# Side-chain swaps in a nanobody against a ChrB N-terminal domain-containing protein

A largely helical site that mixes arginines, glutamates and exposed nonpolar groups poses a chemical problem: a binder must cover the greasy parts without stranding charges away from water. Here that site belonged to a ChrB N-terminal domain-containing protein from Actinomycetota. All complexes were modelled, and every binding outcome was predicted rather than measured.

Target sequence: MQLWLHRYVTSATVGREWVVLSHRLPREPSGPRTTVWRRLRRMGVASFGDGVVGLPADARTREELEWVAADVVAAGGRAGVWLARPVTAEHEQQLLAEMTAARAEEYLALAEAAEQAAGLAGDERTRELRRLRRELRAVTRRDFTSPPQRDDAERAVARLGRPAGGAGVEQARATTAGPA

Starting nanobody: QVQLQESGGGLVQAGGSLRLSCAASGRTLSHYIVGWYRQAPGKEREFVATISRYGSTQYADSVKGRFTISRDNAKNTVYLQMNSLKPEDTAVYYCAAALSIFGEAPEFPEAYSYWGQGTQVTVSS

Co-folded model of the target and the binder:
């Protein structure tokens, strides 16, 4: 048991509390299902089963999933919200590994997009940088595990936005500031 | 990064059967949702079937009862068994995959991050 857990340990706690949403929407119309799907994706939920998702429990995540449950019911579906703990460390580690893998893919895509944007100029570069900063904040908000790819994405986006040579007289806090 | 390769396409007479395979490399599909889509010449790509990582399936009405999607995680492969084929099933068939974040595998294509190259299925009258 403990050896394979060693490879996934971040701040794992056996019996950690999760807020869990069970939900089911009618097959038609598809609009409410698409809306709920996008909301749950933006929250960074882990999957417990078909129609069953969860987040590490705190006041924010509980409120967010309760709001989704209300919207599911308002759209004619069924929903339940639970506070629960996985019975085994293995189950909790699998949930955290899913969340970590999803964030890592998102951070890798951000880092790649920032590197590609280095070849852009003018207004196109400025717009892409603004988009990447917005997305980085969104990914970070749904990141409960802080995978190492987060640092790579943050550095890549920061590098894209660093002014050449600096303006004014501020002492460069970063050791990578260029000469004036 | 997941790479997907479809196989099993070809020419078949109406009423015949084919089994398409979608083999993955780079990552195991056990944590992935998978879908099949098809595109006939001059038409938009359309949903055919999806399967969740837990085995829950959805089918387009036009193929329901004739096509079966299944997964074999040990072989890292998803299958589409196509029976009672019709000329209107003629298309390039694409396999698509994404990490499973939710219980169900949605039918809309923007949920899928990785796409195969496609395999041609031609059903003659």
């Amino acid at each position: 048991m403990q050896l394979w857990l060693h490879r996934y340990v971040t701040s794992a706690t056996v019996g950690r509390e999760w807020v869990v949403l069970s939900h089911r929407l009618p097959r038609e119309p598809s609009g409410p299902r698409t809306t709920v799907w996008r909301r749950l994706r933006r929250m960074g939920v882990a999957s417990f089963g078909d129609g069953v998702v969860g987040l590490p429990a705190d006041a924010r995540t509980r409120e967010e999933l309760e709001w989704v449950a209300a919207d599911v019911v308002a759209a004619g579906g069924r929903a339940g919200v639970w506070l629960a703990r996985p019975v085994t460390a293995e189950h909790e580690q699998q949930l955290l590994a899913e969340m970590t893998a999803a964030r890592a893919e998102e951070y890798l895509a951000l880092a790649e997009a920032a590197e590609q944007a280095a070849g852009l100029a003018g207004d196109e570069r400025t717009r892409e940088l603004r988009r990447l900063r917005r997305e980085l904040r969104a990914v970070t908000r749904r990141d409960f595990t802080s995978p190492p790819q987060r640092d790579d994405a943050e550095r890549a986006v920061a590098r894209l936005g660093r002014p050449a040579g600096g303006a004014g007289v501020e002492q460069a806090r970063a050791t990578t500031a260029g000469p004036a | 990064q997941v790479q997907l390769q479809e196989s099993g396409g070809g020419l078949v007479q109406a009423g015949g059967s084919l089994r398409l395979s979608c083999a993955a490399s780079g990552r195991t599909l056990s944590h992935y949702i998978v879908g099949w889509y098809r595109q006939a010449p001059g038409k938009e790509r359309e949903f055919v079937a999806t399967i969740s990582r837990y085995g829950s399936t959805q089918y387009a009405d036009s193929v329901k009862g004739r096509f079966t999607i299944s997964r074999d995680n040990a072989k890292n492969t998803v299958y589409l068994q196509m029976n009672s084929l019709k000329p209107e099933d003629t298309a390039v068939y694409y396999c698509a995959a994404a990490l499973s974040i939710f219980g169900e595998a949605p039918e809309f294509p923007e949920a899928y991050s990785y796409w195969g190259q496609g395999t041609q299925v031609t059903v003659s009258s």

Numbering is sequential along each chain and follows no antibody scheme.

## Q58P

The first swap put proline at Q58, in CDR2 of a starting binder that had no reliable pose. The prediction was affinity-reducing, so the start remained the running best. The variant had no reliable pose either, leaving the loss unexplained.

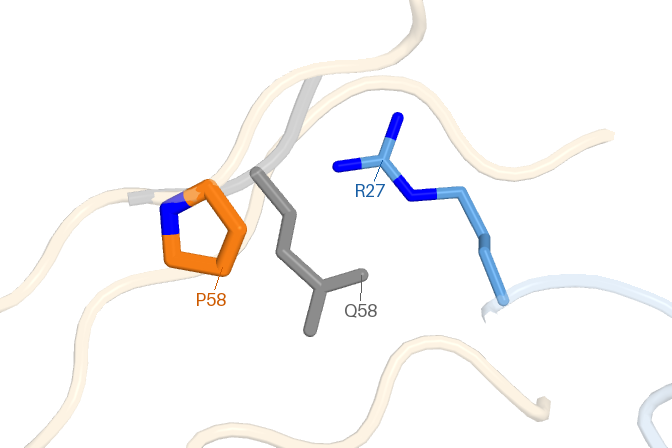
Q58P near target R27, with the old side chain gray, the new one orange and target residues blue. These views use one predicted model apiece and draw its polar contacts as dashes; only those that persist from model to model count as bonds in the text.

## F102L/G103H

Neither F102 nor G103, in CDR3, had assignable contacts. Grafting F102L/G103H onto the start improved its predicted grip, and this became the running best. L102 packed against target W37, L40 and R41, while H103 hydrogen-bonded to target S47 and rested on G49. Nonpolar packing beside a directional bond plausibly settled the loop, though neither swap was tested alone.

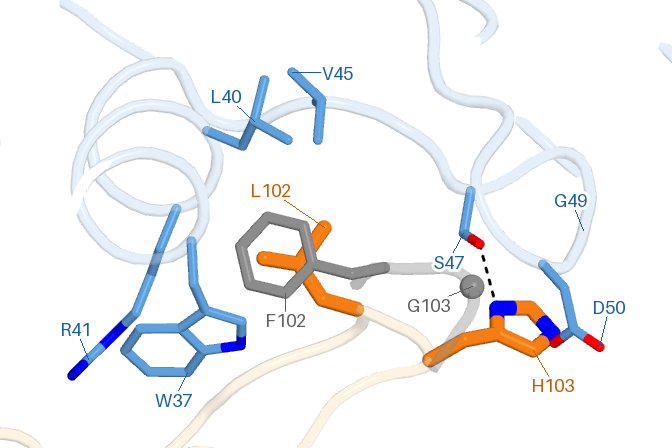
F102L/G103H with target W37, L40, R41, S47 and G49.

## Q58N/H103D

Binder Q58 grazed target R33, and H103 engaged target S47 and G49. With Q58N/H103D, the binder was expected to bind much as before, and the pair was not kept. N58 made no lasting contact. D103 stayed on G49 and bonded to the backbone of target D50, a gain perhaps offset by repulsion between the carboxylates.

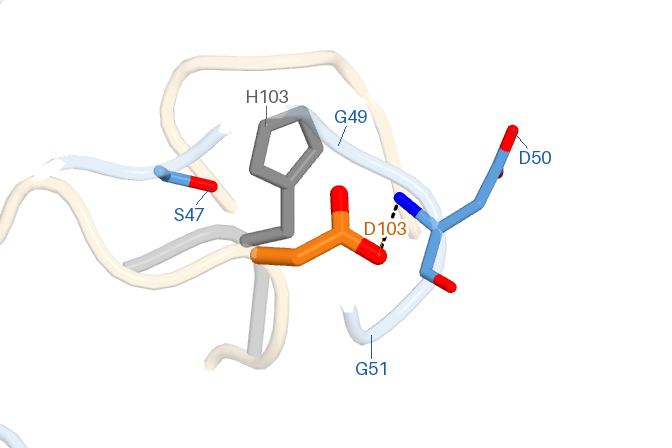
H103D with target S47, G49 and D50.

## A105M/E107D

In CDR3, A105 had no stable partner, while E107 formed a salt bridge with target R33. The pair was predicted to be strongly affinity-reducing and was dropped. No dependable pose remained. Methionine's bulk or aspartate's shorter reach could have been responsible, and this design could not separate them.

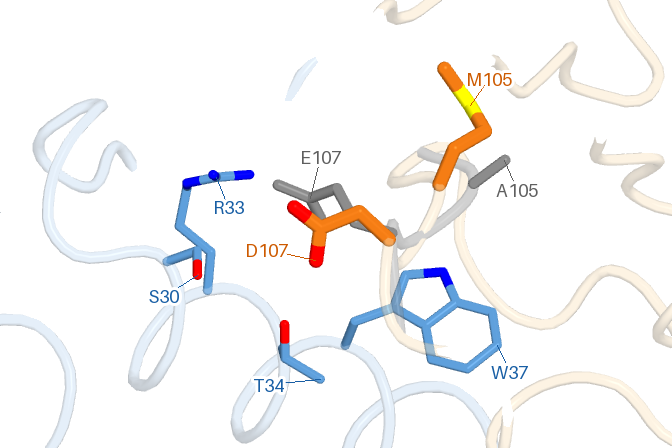
A105M/E107D laid onto the earlier pose, with target R33, T34 and W37.

## F108Y

F108 in CDR3 lay against target T34. Grafting F108Y onto the running best greatly loosened its modelled grip, so phenylalanine stayed. The variant could not be placed with confidence. Tyrosine adds only a hydroxyl, which may have lacked room or a hydrogen-bond partner.

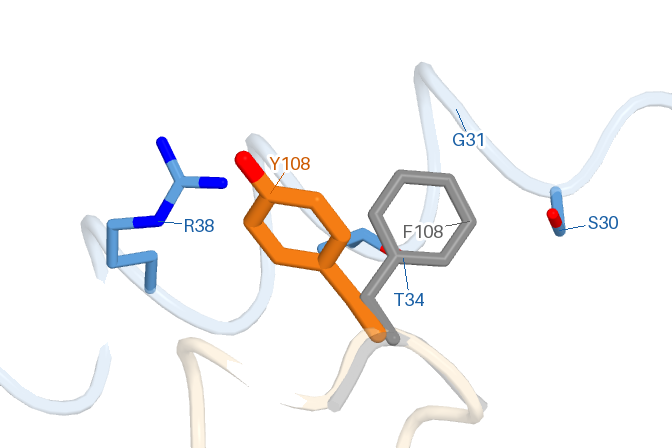
F108Y with target S30, G31, T34 and R38.

## P106V

P106 in CDR3 rested on target W37. With P106V, the binder was predicted to bind less avidly, and proline was retained. Valine still met W37, and binder F108 reached target R33, but binder I33 and E104 lost contact with W37, and A111 lost its backbone bond to target R41. Proline's ring probably helped hold the loop's shape.

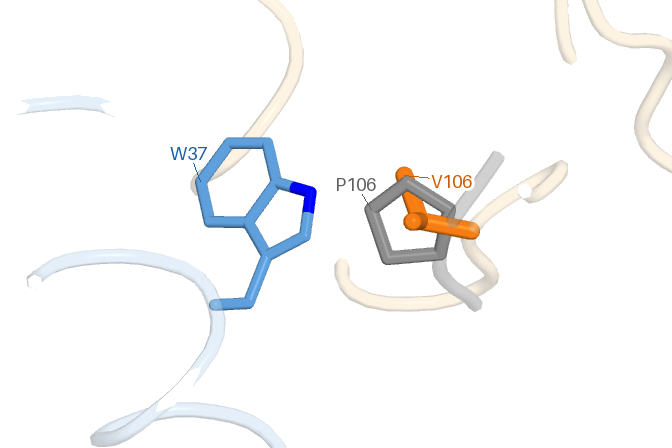
P106V with target W37, the old binder laid onto the new pose.

## E104A

E104 in CDR3 made a backbone hydrogen bond to target W37. E104A was computed to be sharply affinity-reducing and was set aside. No trustworthy pose emerged. Because alanine keeps the same backbone, that bond alone did not explain the result.

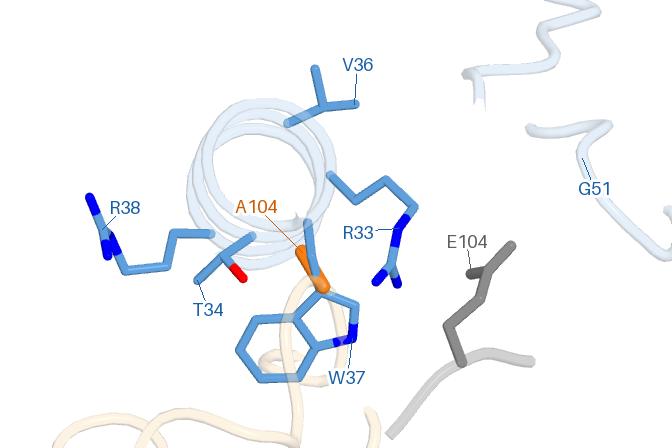
E104A laid onto the earlier pose, with target R33, W37 and G51.

## R27N

The binder's R27, in CDR1, formed salt bridges with target E105 and E112. Introducing R27N greatly weakened the predicted grip, and arginine stayed. The model found no convincing pose, plausibly because short, neutral asparagine could neither span the glutamates nor balance their charge.

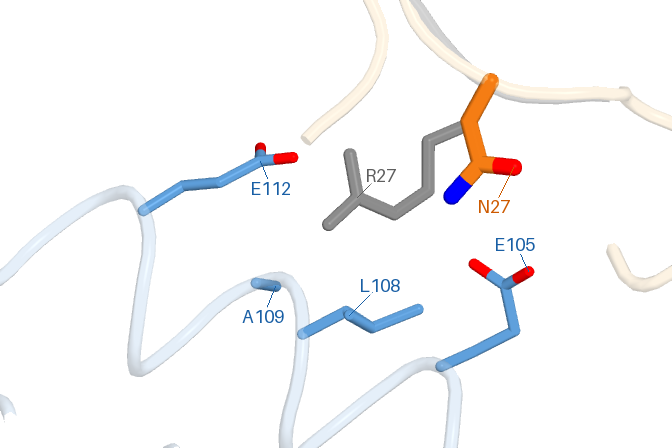
R27N laid onto the earlier pose, with target E105, L108 and E112.

## H31L

H31 in CDR1 only brushed target A101. With H31L, the binder was expected to bind far more avidly, making this the running best. L31 packed against target A101 and E105. Binder F108 also reached target R33, and E110 gained a backbone bond to target R38, while E104 lost its bond to W37. Leucine likely suited alanine's methyl and glutamate's carbon stem better than polar histidine did.

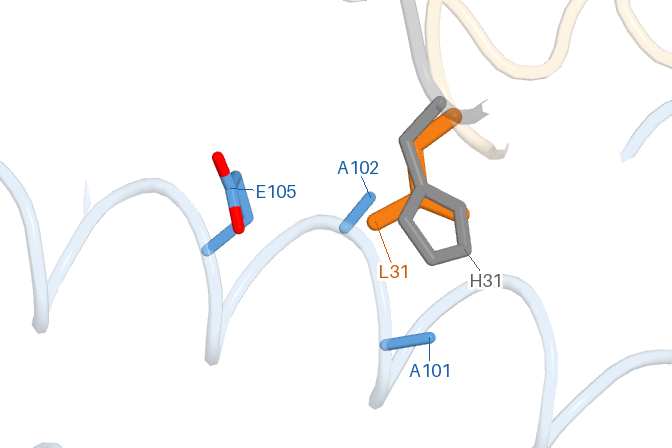
H31L with target A101, A102 and E105.

## E107D

Binder E107, still paired with target R33, was now shortened on its own. The prediction was affinity-neutral, and glutamate was kept. D107 preserved the salt bridge; binder H103 gained packing against target S47, and E110 lost its bond to target R38. This tolerance pointed to A105M as the earlier liability, although the background had since changed.

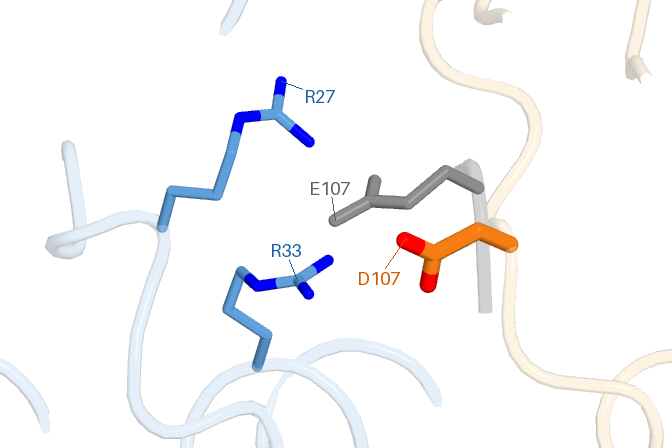
E107D with target R27 and R33.

## S100F

S100 in CDR3 sat against target W37. Grafting S100F onto the running best loosened its computed grip, so serine stayed. Phenylalanine found no consistent partner, and binder E110 lost its bond to target R38. The ring may have been too large for serine's place.

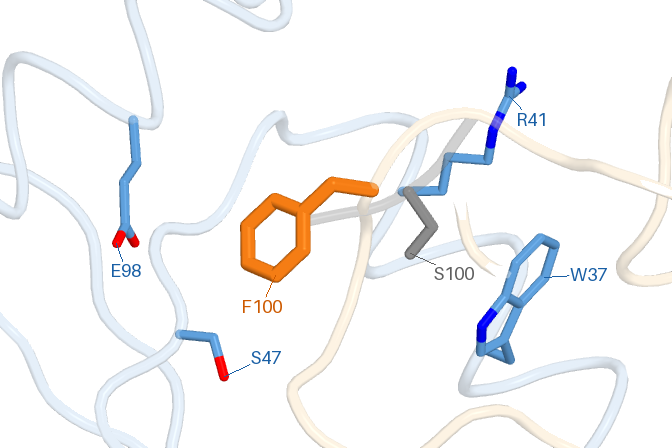
S100F with target W37, R41, S47 and E98.

## Y54D/I101R

Y54 in CDR2 hydrogen-bonded to target E98, and I101 in CDR3 touched target E98 and A102. With Y54D/I101R, the binder was predicted to bind far less avidly, and both swaps were discarded. The pose became uncertain. Aspartate might have repelled E98, or arginine might have disrupted nonpolar packing.

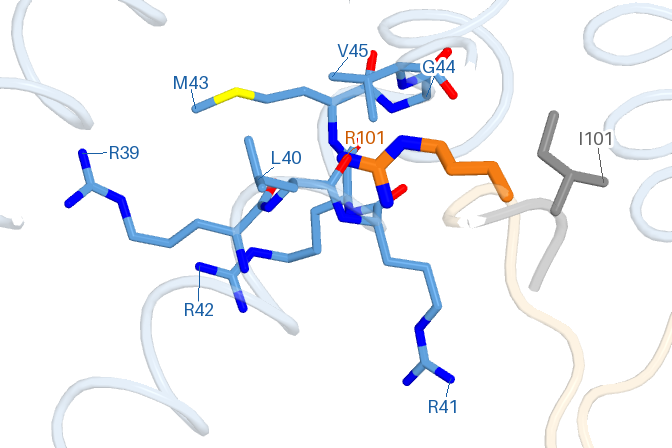
I101R laid onto the earlier pose, with target L40, R41 and V45.

## I101W/E104W

Binder I101 lay against target E98 and A102, while E104 by now only skimmed target W37. The double swap was modelled as strongly affinity-reducing and was not adopted. No reliable pose resulted. Either indole could have crowded CDR3.

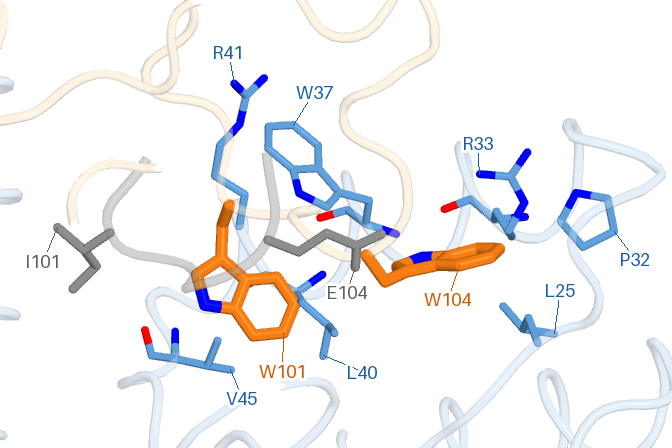
I101W/E104W laid onto the earlier pose, with target R33, W37, L40 and R41.

## R27I/L99R

Binder R27 bridged target E105 and E112 and leaned on L108; L99 in CDR3 covered target E105 and E106. Adding R27I/L99R greatly loosened the predicted grip, leaving the running best unchanged. In a shifted pose, I27 hardly reached E105, while R99 paired with it and touched target A101 and A102. Binder L31, I33 and Y54 all lost contacts. The new salt bridge apparently could not replace the original arrangement.

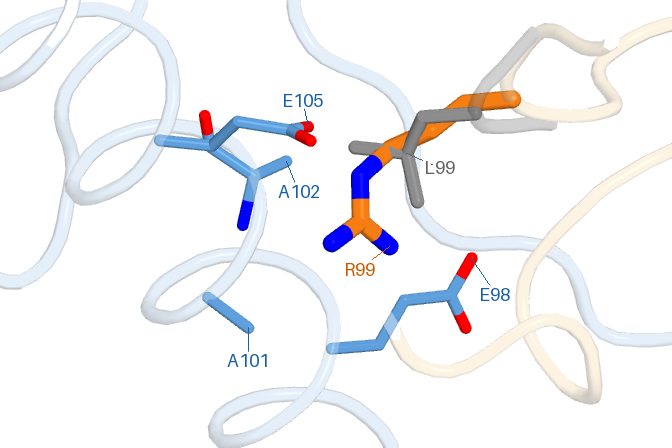
L99R with target A101, A102 and E105, the old binder laid onto the new pose.

## I33D

I33 in CDR1 packed against target W37. With I33D, the binder was expected to bind more avidly, and this became the running best. D33 itself made no persistent contact, but binder I101 moved from target E98 onto W37, Y54 met target S47, and Q1 gained a backbone bond to target E112. Binder R53 lost its salt bridge to E98, and H103 its bond to S47. The benefit seemed indirect, perhaps from repacking of neighbouring loops.

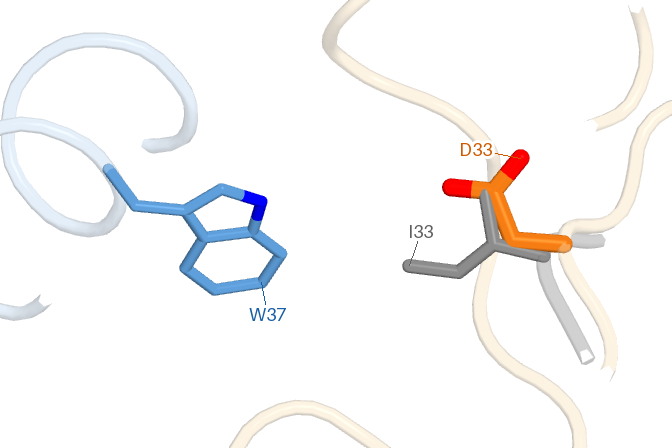
I33D with target W37.

## L102W

L102 in CDR3 lay against target W37. L102W was predicted to be strongly affinity-reducing, so leucine stayed. Tryptophan reached target H23, R33 and W37, but the pose shifted. Although binder R53 and Y54 gained contacts, binder Q1 and R27 lost target E112, and R27 also left target L108. The larger ring probably levered the binder away from those residues.

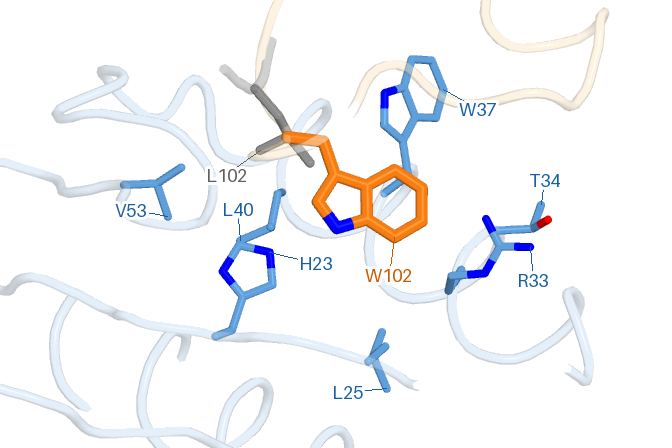
L102W with target H23, R33, W37 and L40.

## H31L/I33D/F102L/G103H

The best design overall carried these four swaps and was predicted to bind far better than the start, with a confidently modelled interface.

Final sequence: QVQLQESGGGLVQAGGSLRLSCAASGRTLSLYDVGWYRQAPGKEREFVATISRYGSTQYADSVKGRFTISRDNAKNTVYLQMNSLKPEDTAVYYCAAALSILHEAPEFPEAYSYWGQGTQVTVSS

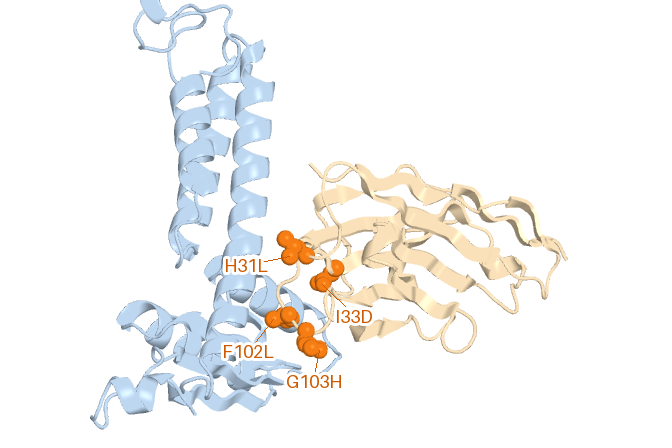
The final complex, with the target pale blue, the binder pale orange and side chains differing from the start as orange spheres.

## What this target wants from a binder

Around target W37, the predictions favored nonpolar cover from binder I101, L102, P106, F108 and A111, with I101 extending to target L40 and R41. Nearby, binder H103 lay over target G49 and D50, and Y54 against S47. An acid at binder position 107 paired with target R33, and glutamate and aspartate served about equally.

Along the target's acidic helical stretch, the models favored a long cation, binder R27, bridging target E105 and E112. Binder leucines 31 and 99 supplied packing there, and Y32 hydrogen-bonded to E105. At binder position 33, aspartate was preferred to isoleucine despite lacking a direct contact.

The predictions argued against removing binder R27, P106 or E104, placing proline at 58, adding a hydroxyl at 108, or putting large aromatics at 100 or 102. Bulky residues at binder 101 and 105, aspartate at 54 and arginine at 99 were also suspect, though tested only in pairs.